# Design review of a minibinder against a PilT/PilU family ATPase

The target was a PilT/PilU family type 4a pilus ATPase from Selenomonadaceae, or possibly one domain of it. Its site was a largely helical surface, where a patch of leucines and alanines lay among charged and polar residues.

Target sequence: MAMAALFHEALAAGCRQKASDLYLTAGQRVWLRVDGQLMPFGAERVESSALLAWLEEKLGASSLMRLQAREEVDFAFSHGSWRLRGNAFWQRGEPAAVLRFLPPAVPSLATLNLPARTALARILALTSGLVLVCGPTGSGKTTTLAACLDAINQNEARHILTLEDPVEYVFTPARSLINQRELGRDFCSFPAALRSALREMPDVLLVGELRDRAALTTALMAAESGMLVFGTLHTRLAAEAPARIESFYEQEERACVREQVARVLQAVLAQKLLPASGGGRVAAVEVLLRELSVCSLIRQGKYEQLPSVMMRCQQAGMQTMERAVAQLYQEGRITAKTRERYQREERGEREGGMTGGTFFV

Starting binder, 73 residues: RSSSDEDDAELLRVFRVLLRYYVRSQKSGGKSSSDDSEFYLEEMESIFRYFAARGNKEAVAIALELLLEALRQ

In the starting model, Val14, Val17, Leu18 and Tyr21 on the binder's first helix and Phe39 on its second covered a patch that included target Leu109, Leu120, Ala121, Leu124 and Ala125. Polar contacts reached target Arg117, Asp150, Asn155 and Glu156, and the early part of the first helix lay near target Glu291.

All structures and outcomes here were computed, not measured, and real binding may differ. Each candidate was made by substituting binder residues in the current lead, the best design up to that point.

Candidate 1. In terms of predicted binding, Tyr21Phe + Phe39Trp made the binder superior to the starting design. On the second helix, Trp39 kept the phenylalanine's contacts with target Leu109, Arg117, Leu120 and Ala121 and extended to Leu124, suggesting that the larger ring covered the nonpolar patch more fully. Phe21 stayed against target Leu124, Asn155 and Glu156 but, lacking a hydroxyl, lost the hydrogen bond to Glu156. Binder Glu43 also gained a hydrogen bond to target Thr118. Both substitutions were carried forward, their separate contributions unknown.

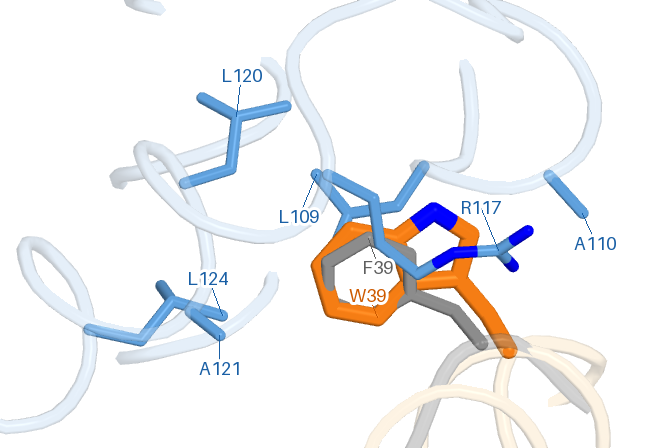
Phe39Trp, with the old side chain gray, the new one orange, and target residues including Leu109, Leu120 and Leu124 blue. Each close-up shows one of several predicted models, with close polar atoms joined by dashes; a bond that most other predictions lack is treated as absent in the text.

Candidate 2. The call for Ser3Asp + Asp7Arg + Ser32Arg was that predicted binding went up. Asp7 had placed a negative charge near target Glu291, whereas Arg7 formed a salt bridge with it and touched target Ala316. Neither serine had held a steady contact. Asp3 now hydrogen-bonded to the backbone of target Leu292 and Ser293 and to the Ser293 side chain, despite the like charge of Glu291 nearby. On the second helix, Arg32 paired with target Asp150 and lay against Ser108 and Gln154. These additions apparently outweighed the loss of some binder Asp36 contacts and of the salt bridge from binder Arg24 to target Glu156. All three substitutions entered the current lead.

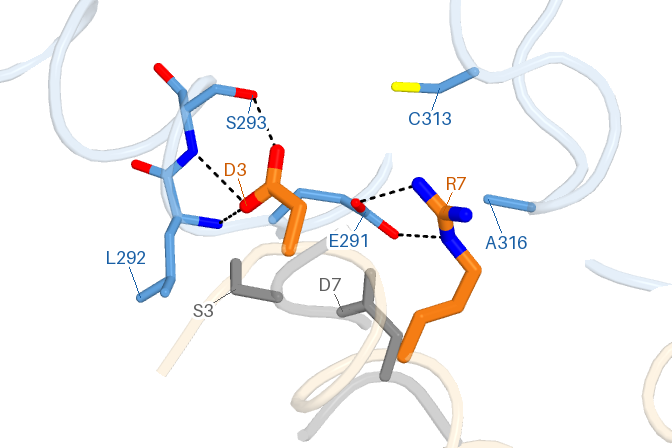
Ser3Asp and Asp7Arg near target Glu291, Leu292, Ser293 and Ala316, with the old binder laid onto the new pose.

Candidate 3. With Asp3Tyr + Arg13Phe + Glu43Lys applied, binding was expected to fall sharply. Tyr3 rested against target Leu292 but made none of the aspartate's hydrogen bonds. Lys43 still bonded to target Thr118, but the charge reversal removed the salt bridge to target Arg117. Either loss could have mattered. A new contact between Phe13 and target Ala125 did not make up for them, and the candidate was dropped.

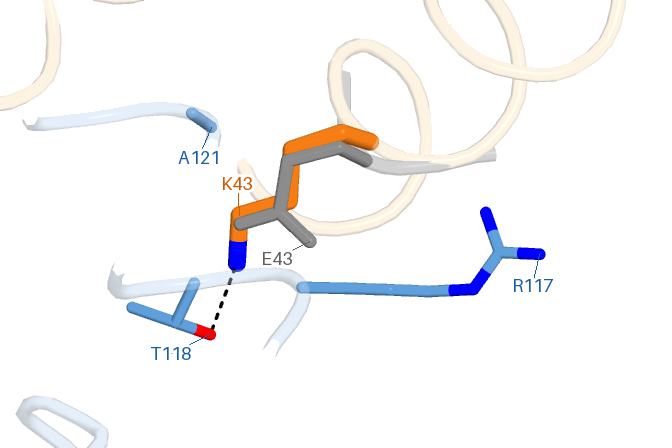
Glu43Lys beside target Arg117, Thr118 and Ala121.

Candidate 4. For modelled binding, Glu6Pro + Arg7Tyr + Arg20Phe left the binder inferior to the current lead. Replacing the arginines removed the first helix's salt bridges to target Glu291 and Glu156. Tyr7 bonded instead to the backbone of target Gln315 and Ala316, while Phe20 only grazed target Asn155. Pro6 lost the glutamate's contact with target Leu292 and may have disturbed the helix, since binder Asp3 also let go of the target backbone. None of these substitutions was kept.

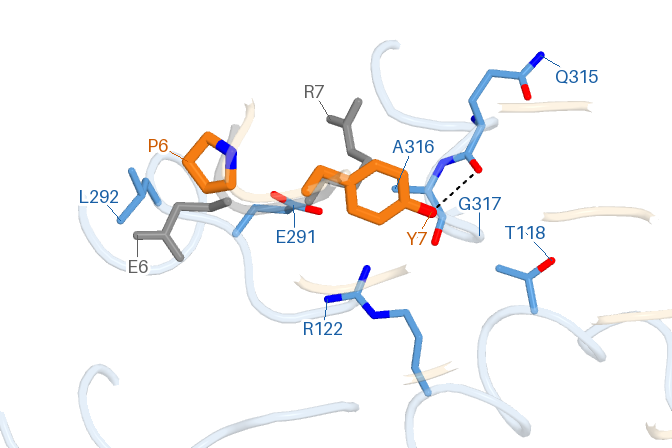
Arg7Tyr and Glu6Pro with target Glu291, Leu292, Gln315 and Ala316.

Candidate 5. The prediction for Asp3Met + Arg13Tyr + Leu18Phe was that binding went far down. Methionine could not reproduce the aspartate's hydrogen bonds and merely brushed target Cys313. Tyr13 reached target Ala125, and Phe18 met target Ala121 as the leucine had, but binder Val14 and Trp39 lost their respective contacts with those alanines. Crowding by the new rings may therefore have added to the loss at position 3. The current lead stood.

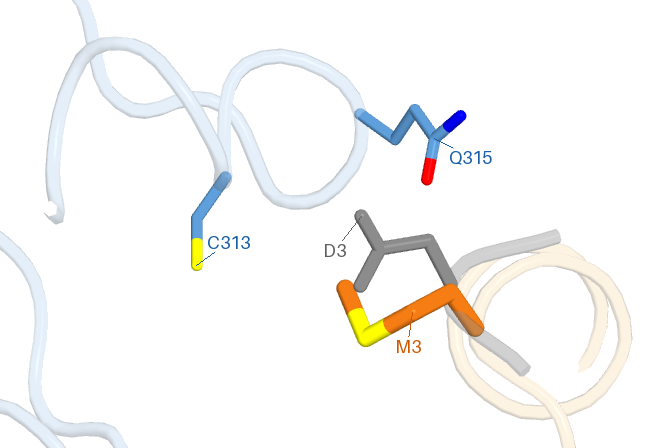
Asp3Met near target Cys313 and Gln315, with the old binder laid onto the new pose.

Candidate 6. When Val14Ala + Val17Thr was applied, computed binding stayed about flat. In the middle of the first helix, Ala14 still met target Ala121 and Arg122 but no longer reached Ala125. Thr17, similar in shape to valine, kept target Ala125 and added Leu124. Binder Trp39 and Glu43 lost contact with target Ala121. Small side chains seemed adequate here, but the pair offered no advantage and was not adopted.

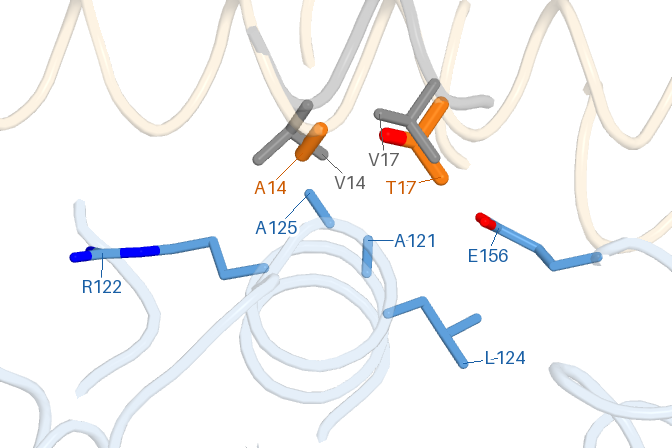
Val14Ala and Val17Thr facing target Ala121, Arg122, Leu124 and Ala125.

Candidate 7. In predicted binding, Asp3Tyr + Glu10Lys made the design far inferior to the current lead. Tyr3 lay against target Leu292 and Ser293 without hydrogen-bonding to them. Glu10 had been at the fringe of the interface; Lys10 bonded to the backbone of target Arg290 but brought positive charge close to both that arginine and target Arg122. Lost hydrogen bonds and charge repulsion were both plausible causes, and the pair was discarded.

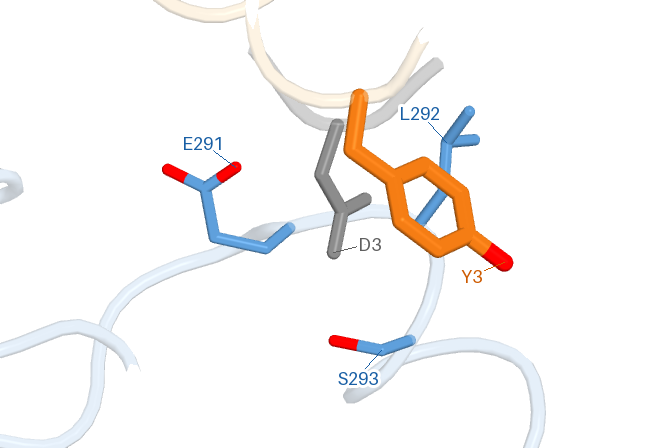
Asp3Tyr beside target Glu291, Leu292 and Ser293.

Candidate 8. For Val14Ala + Arg24Asn, the computed call was roughly unchanged binding. Arg24 had bonded to the backbone of target Asn155 while sitting against the like charge of target Arg175. Neutral Asn24 kept the backbone bond and hydrogen-bonded to both side chains. Ala14 again fell short of target Ala125, and binder Trp39 lost touch with target Ala121 and Leu124. The effects may have cancelled or may each have been small. Neither substitution was retained.

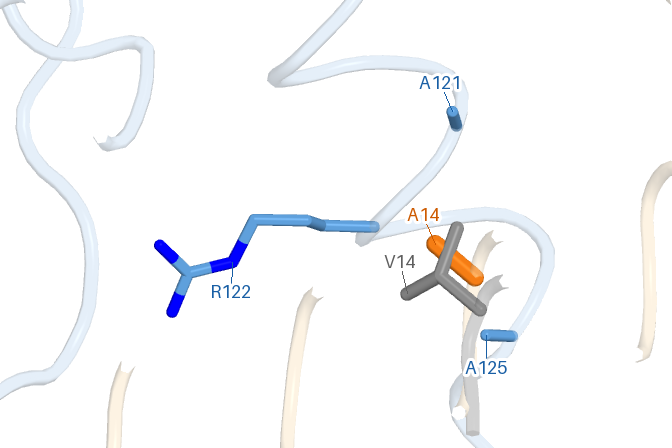
Val14Ala opposite target Ala121, Arg122 and Ala125.

Candidate 9. With Ser2Thr + Arg24Asn in place, binding was predicted to hold about level. Thr2, in the binder's N-terminal loop, skimmed target Leu292 just as serine had. Asn24 made only glancing contact with target Asn155 and Arg175 this time, which suggested that the arginine's hydrogen bond to the target backbone was dispensable. The current lead was unchanged.

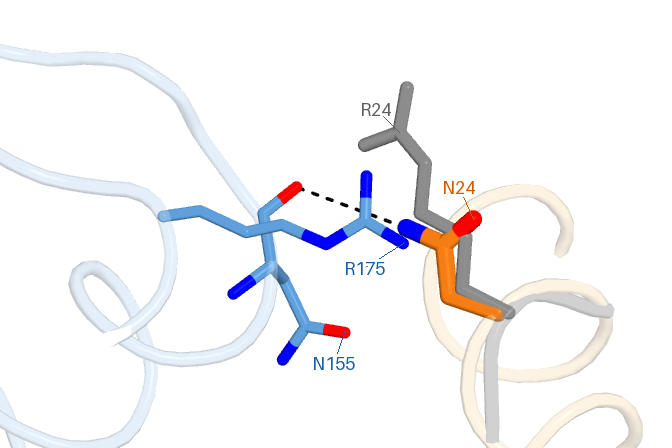
Arg24Asn near target Asn155 and Arg175.

Candidate 10. As to expected binding, Arg24Asn + Ala53Arg put the binder on par with the current lead. Asn24 hydrogen-bonded to target Asn155 and Arg175, removing the pairing of like charges. On the second helix, Arg53 just reached target Gln315 from a position that had had no steady contact, while binder Arg32 lost its contact with target Gln154. The better-looking chemistry at position 24 brought no net gain, and the candidate was set aside.

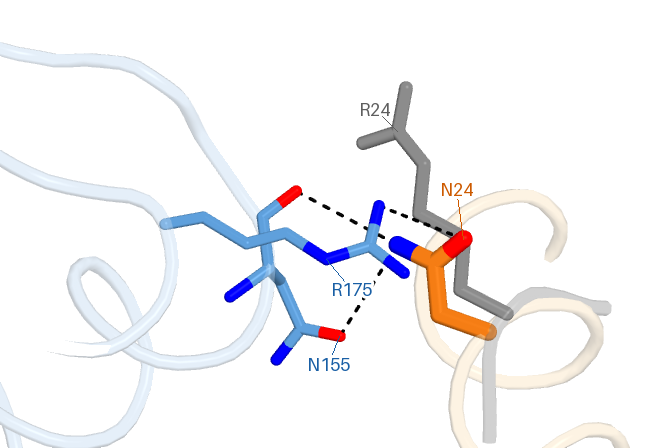
Arg24Asn with target Asn155 and Arg175.

Candidate 11. The verdict on Glu10Ala + Val14Ala + Arg24Asn was that modelled binding was essentially flat. Ala10 remained marginal to target Arg122, as the glutamate had been, Ala14 gave up target Ala125, and Asn24 bonded to the side chains of target Asn155 and Arg175. Binder Arg32 and Trp39 slipped away from target Gln154 and Ala121, respectively. The first helix apparently tolerated trimming at these positions, but nothing was carried forward.

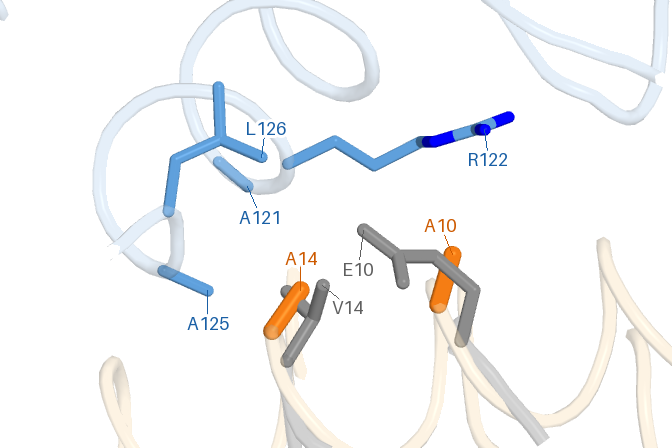
Val14Ala and Glu10Ala facing target Ala121, Arg122, Ala125 and Leu126.

Candidate 12. Once Val17Thr + Arg24Asn was introduced, binding was expected to stay much the same. Thr17 preserved the valine's contact with target Ala125, probably because both are small, branched side chains. Asn24 retained the bond to the backbone of target Asn155 and added another to target Arg175. With the interface so little altered, the current lead stayed in place.

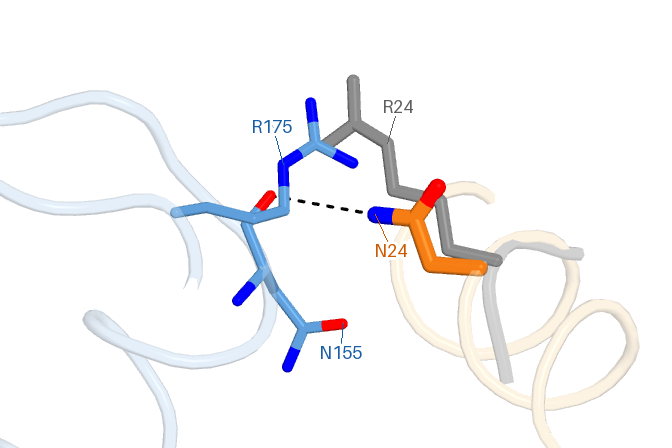
Arg24Asn alongside target Asn155 and Arg175.

Candidate 13. In computed binding, Phe21Tyr + Arg24Met left the binder about equal to the current lead. Restoring tyrosine recovered the hydrogen bond to target Glu156 and preserved the ring's other contacts. Met24 lay along target Asn155 and Arg175, shedding both the arginine's charge and its hydrogen bond. Position 24 thus seemed to accept charged, polar and nonpolar side chains alike. The pair was not taken up.

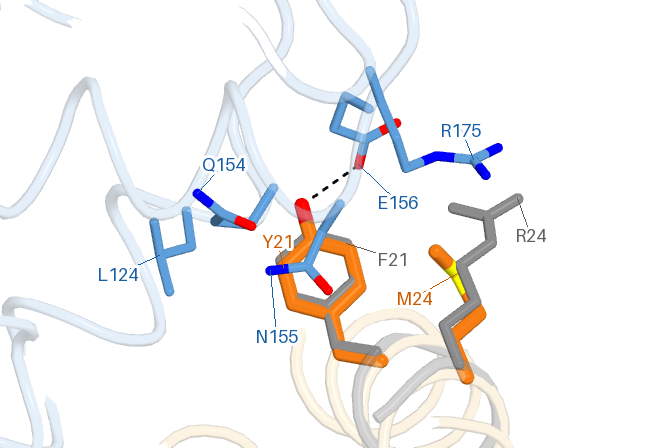
Phe21Tyr and Arg24Met among target Leu124, Asn155, Glu156 and Arg175.

Candidate 14. The call for Val14Phe + Phe21Thr was a large drop in predicted binding. The binder shifted, and Phe14 lay against target Leu109, Arg117, Leu120, Ala121 and Leu124, the surface that binder Trp39 covered in the current lead. Thr21 lost the ring's contacts and scarcely reached target Asn155, while binder Asp3 lost its hydrogen bonds to target Leu292 and Ser293. Added bulk at position 14, the missing ring at 21, or both probably unseated the helix. The candidate was rejected.

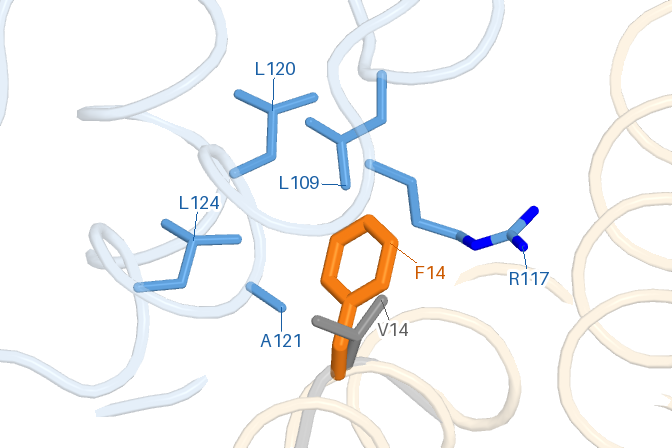
Val14Phe with target Leu109, Arg117, Leu120, Ala121 and Leu124, the old binder laid onto the new pose.

Candidate 15. With Phe21Tyr + Ala52Val applied, modelled binding remained about level. Tyr21 again added a hydrogen bond to target Glu156, while binder position 52 made no steady target contact with either side chain. This came close to isolating the hydroxyl at position 21, which appeared to matter little. By inference, Trp39 was the likelier source of the gain in candidate 1. The current lead was kept.

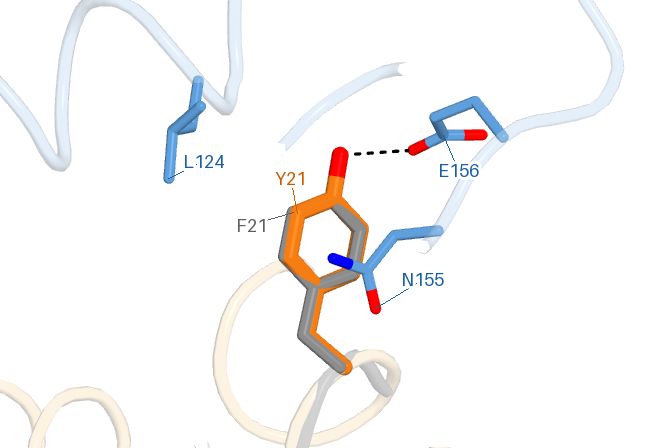
Phe21Tyr beside target Leu124, Asn155 and Glu156.

Candidate 16. In terms of predicted binding, Glu10Ala + Glu42Asp made a binder comparable to the current lead. Ala10 stayed peripheral to target Arg122. On the second helix, the shorter Asp42 lost the salt bridge to target Arg117, perhaps at little cost because binder Glu43 also paired with that arginine. Neither substitution was adopted.

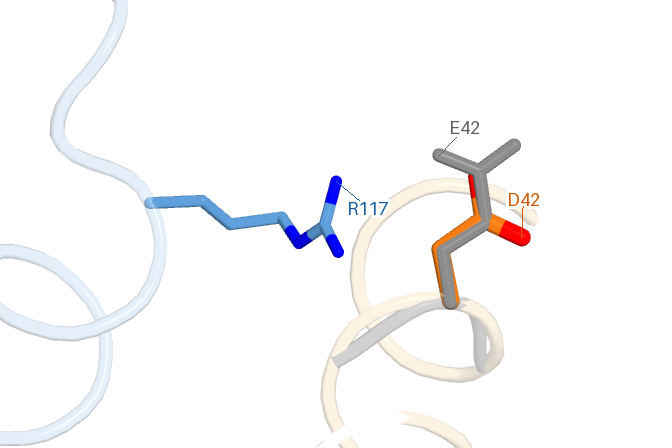
Glu42Asp near target Arg117.

The best design overall was candidate 2, which carried Ser3Asp + Asp7Arg + Tyr21Phe + Ser32Arg + Phe39Trp. It was predicted to bind far better than the starting design, and its interface was modelled with confidence.

Final sequence: RSDSDERDAELLRVFRVLLRFYVRSQKSGGKRSSDDSEWYLEEMESIFRYFAARGNKEAVAIALELLLEALRQ

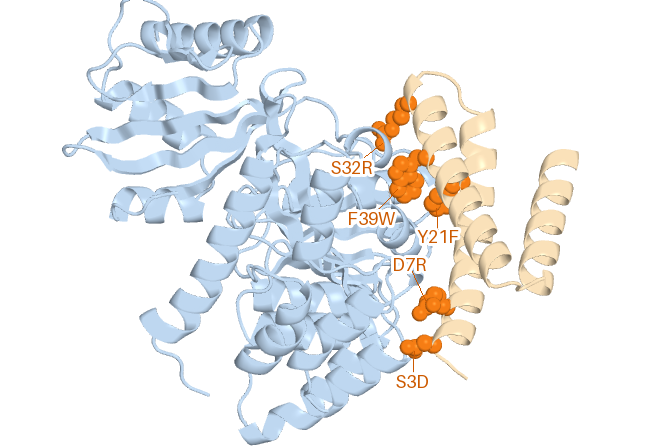
The whole final complex, with the target pale blue, the binder pale orange and side chains that differ from the start as orange spheres.

The predictions favored a nonpolar center with complementary polar contacts around it. At the center, they favored tryptophan at binder position 39 over target Leu109, Leu120 and Leu124, and either phenylalanine or tyrosine at binder position 21. Small side chains suited binder positions 14 and 17, facing the target's alanines: valine or alanine at the first, and valine or threonine at the second.

Around that center, the favored binder had Asp3 hydrogen-bonded to target Leu292 and Ser293. Every candidate that replaced this aspartate or broke its bonds fared worse, although other substitutions always came along. Binder Arg7, Arg20 and Arg32 paired with target Glu291, Glu156 and Asp150, respectively, and binder Glu43 with target Arg117; these too were changed only in combination. Binder positions 2, 24, 42, 52 and 53 tolerated the alternatives tried, as position 10 did alanine.

The predictions disfavored combinations that traded those polar contacts for aromatic or nonpolar side chains, placed lysine at binder position 10 or 43 near the target's arginines, put proline at position 6, or paired a bulky ring at 14 with the loss of the ring at 21.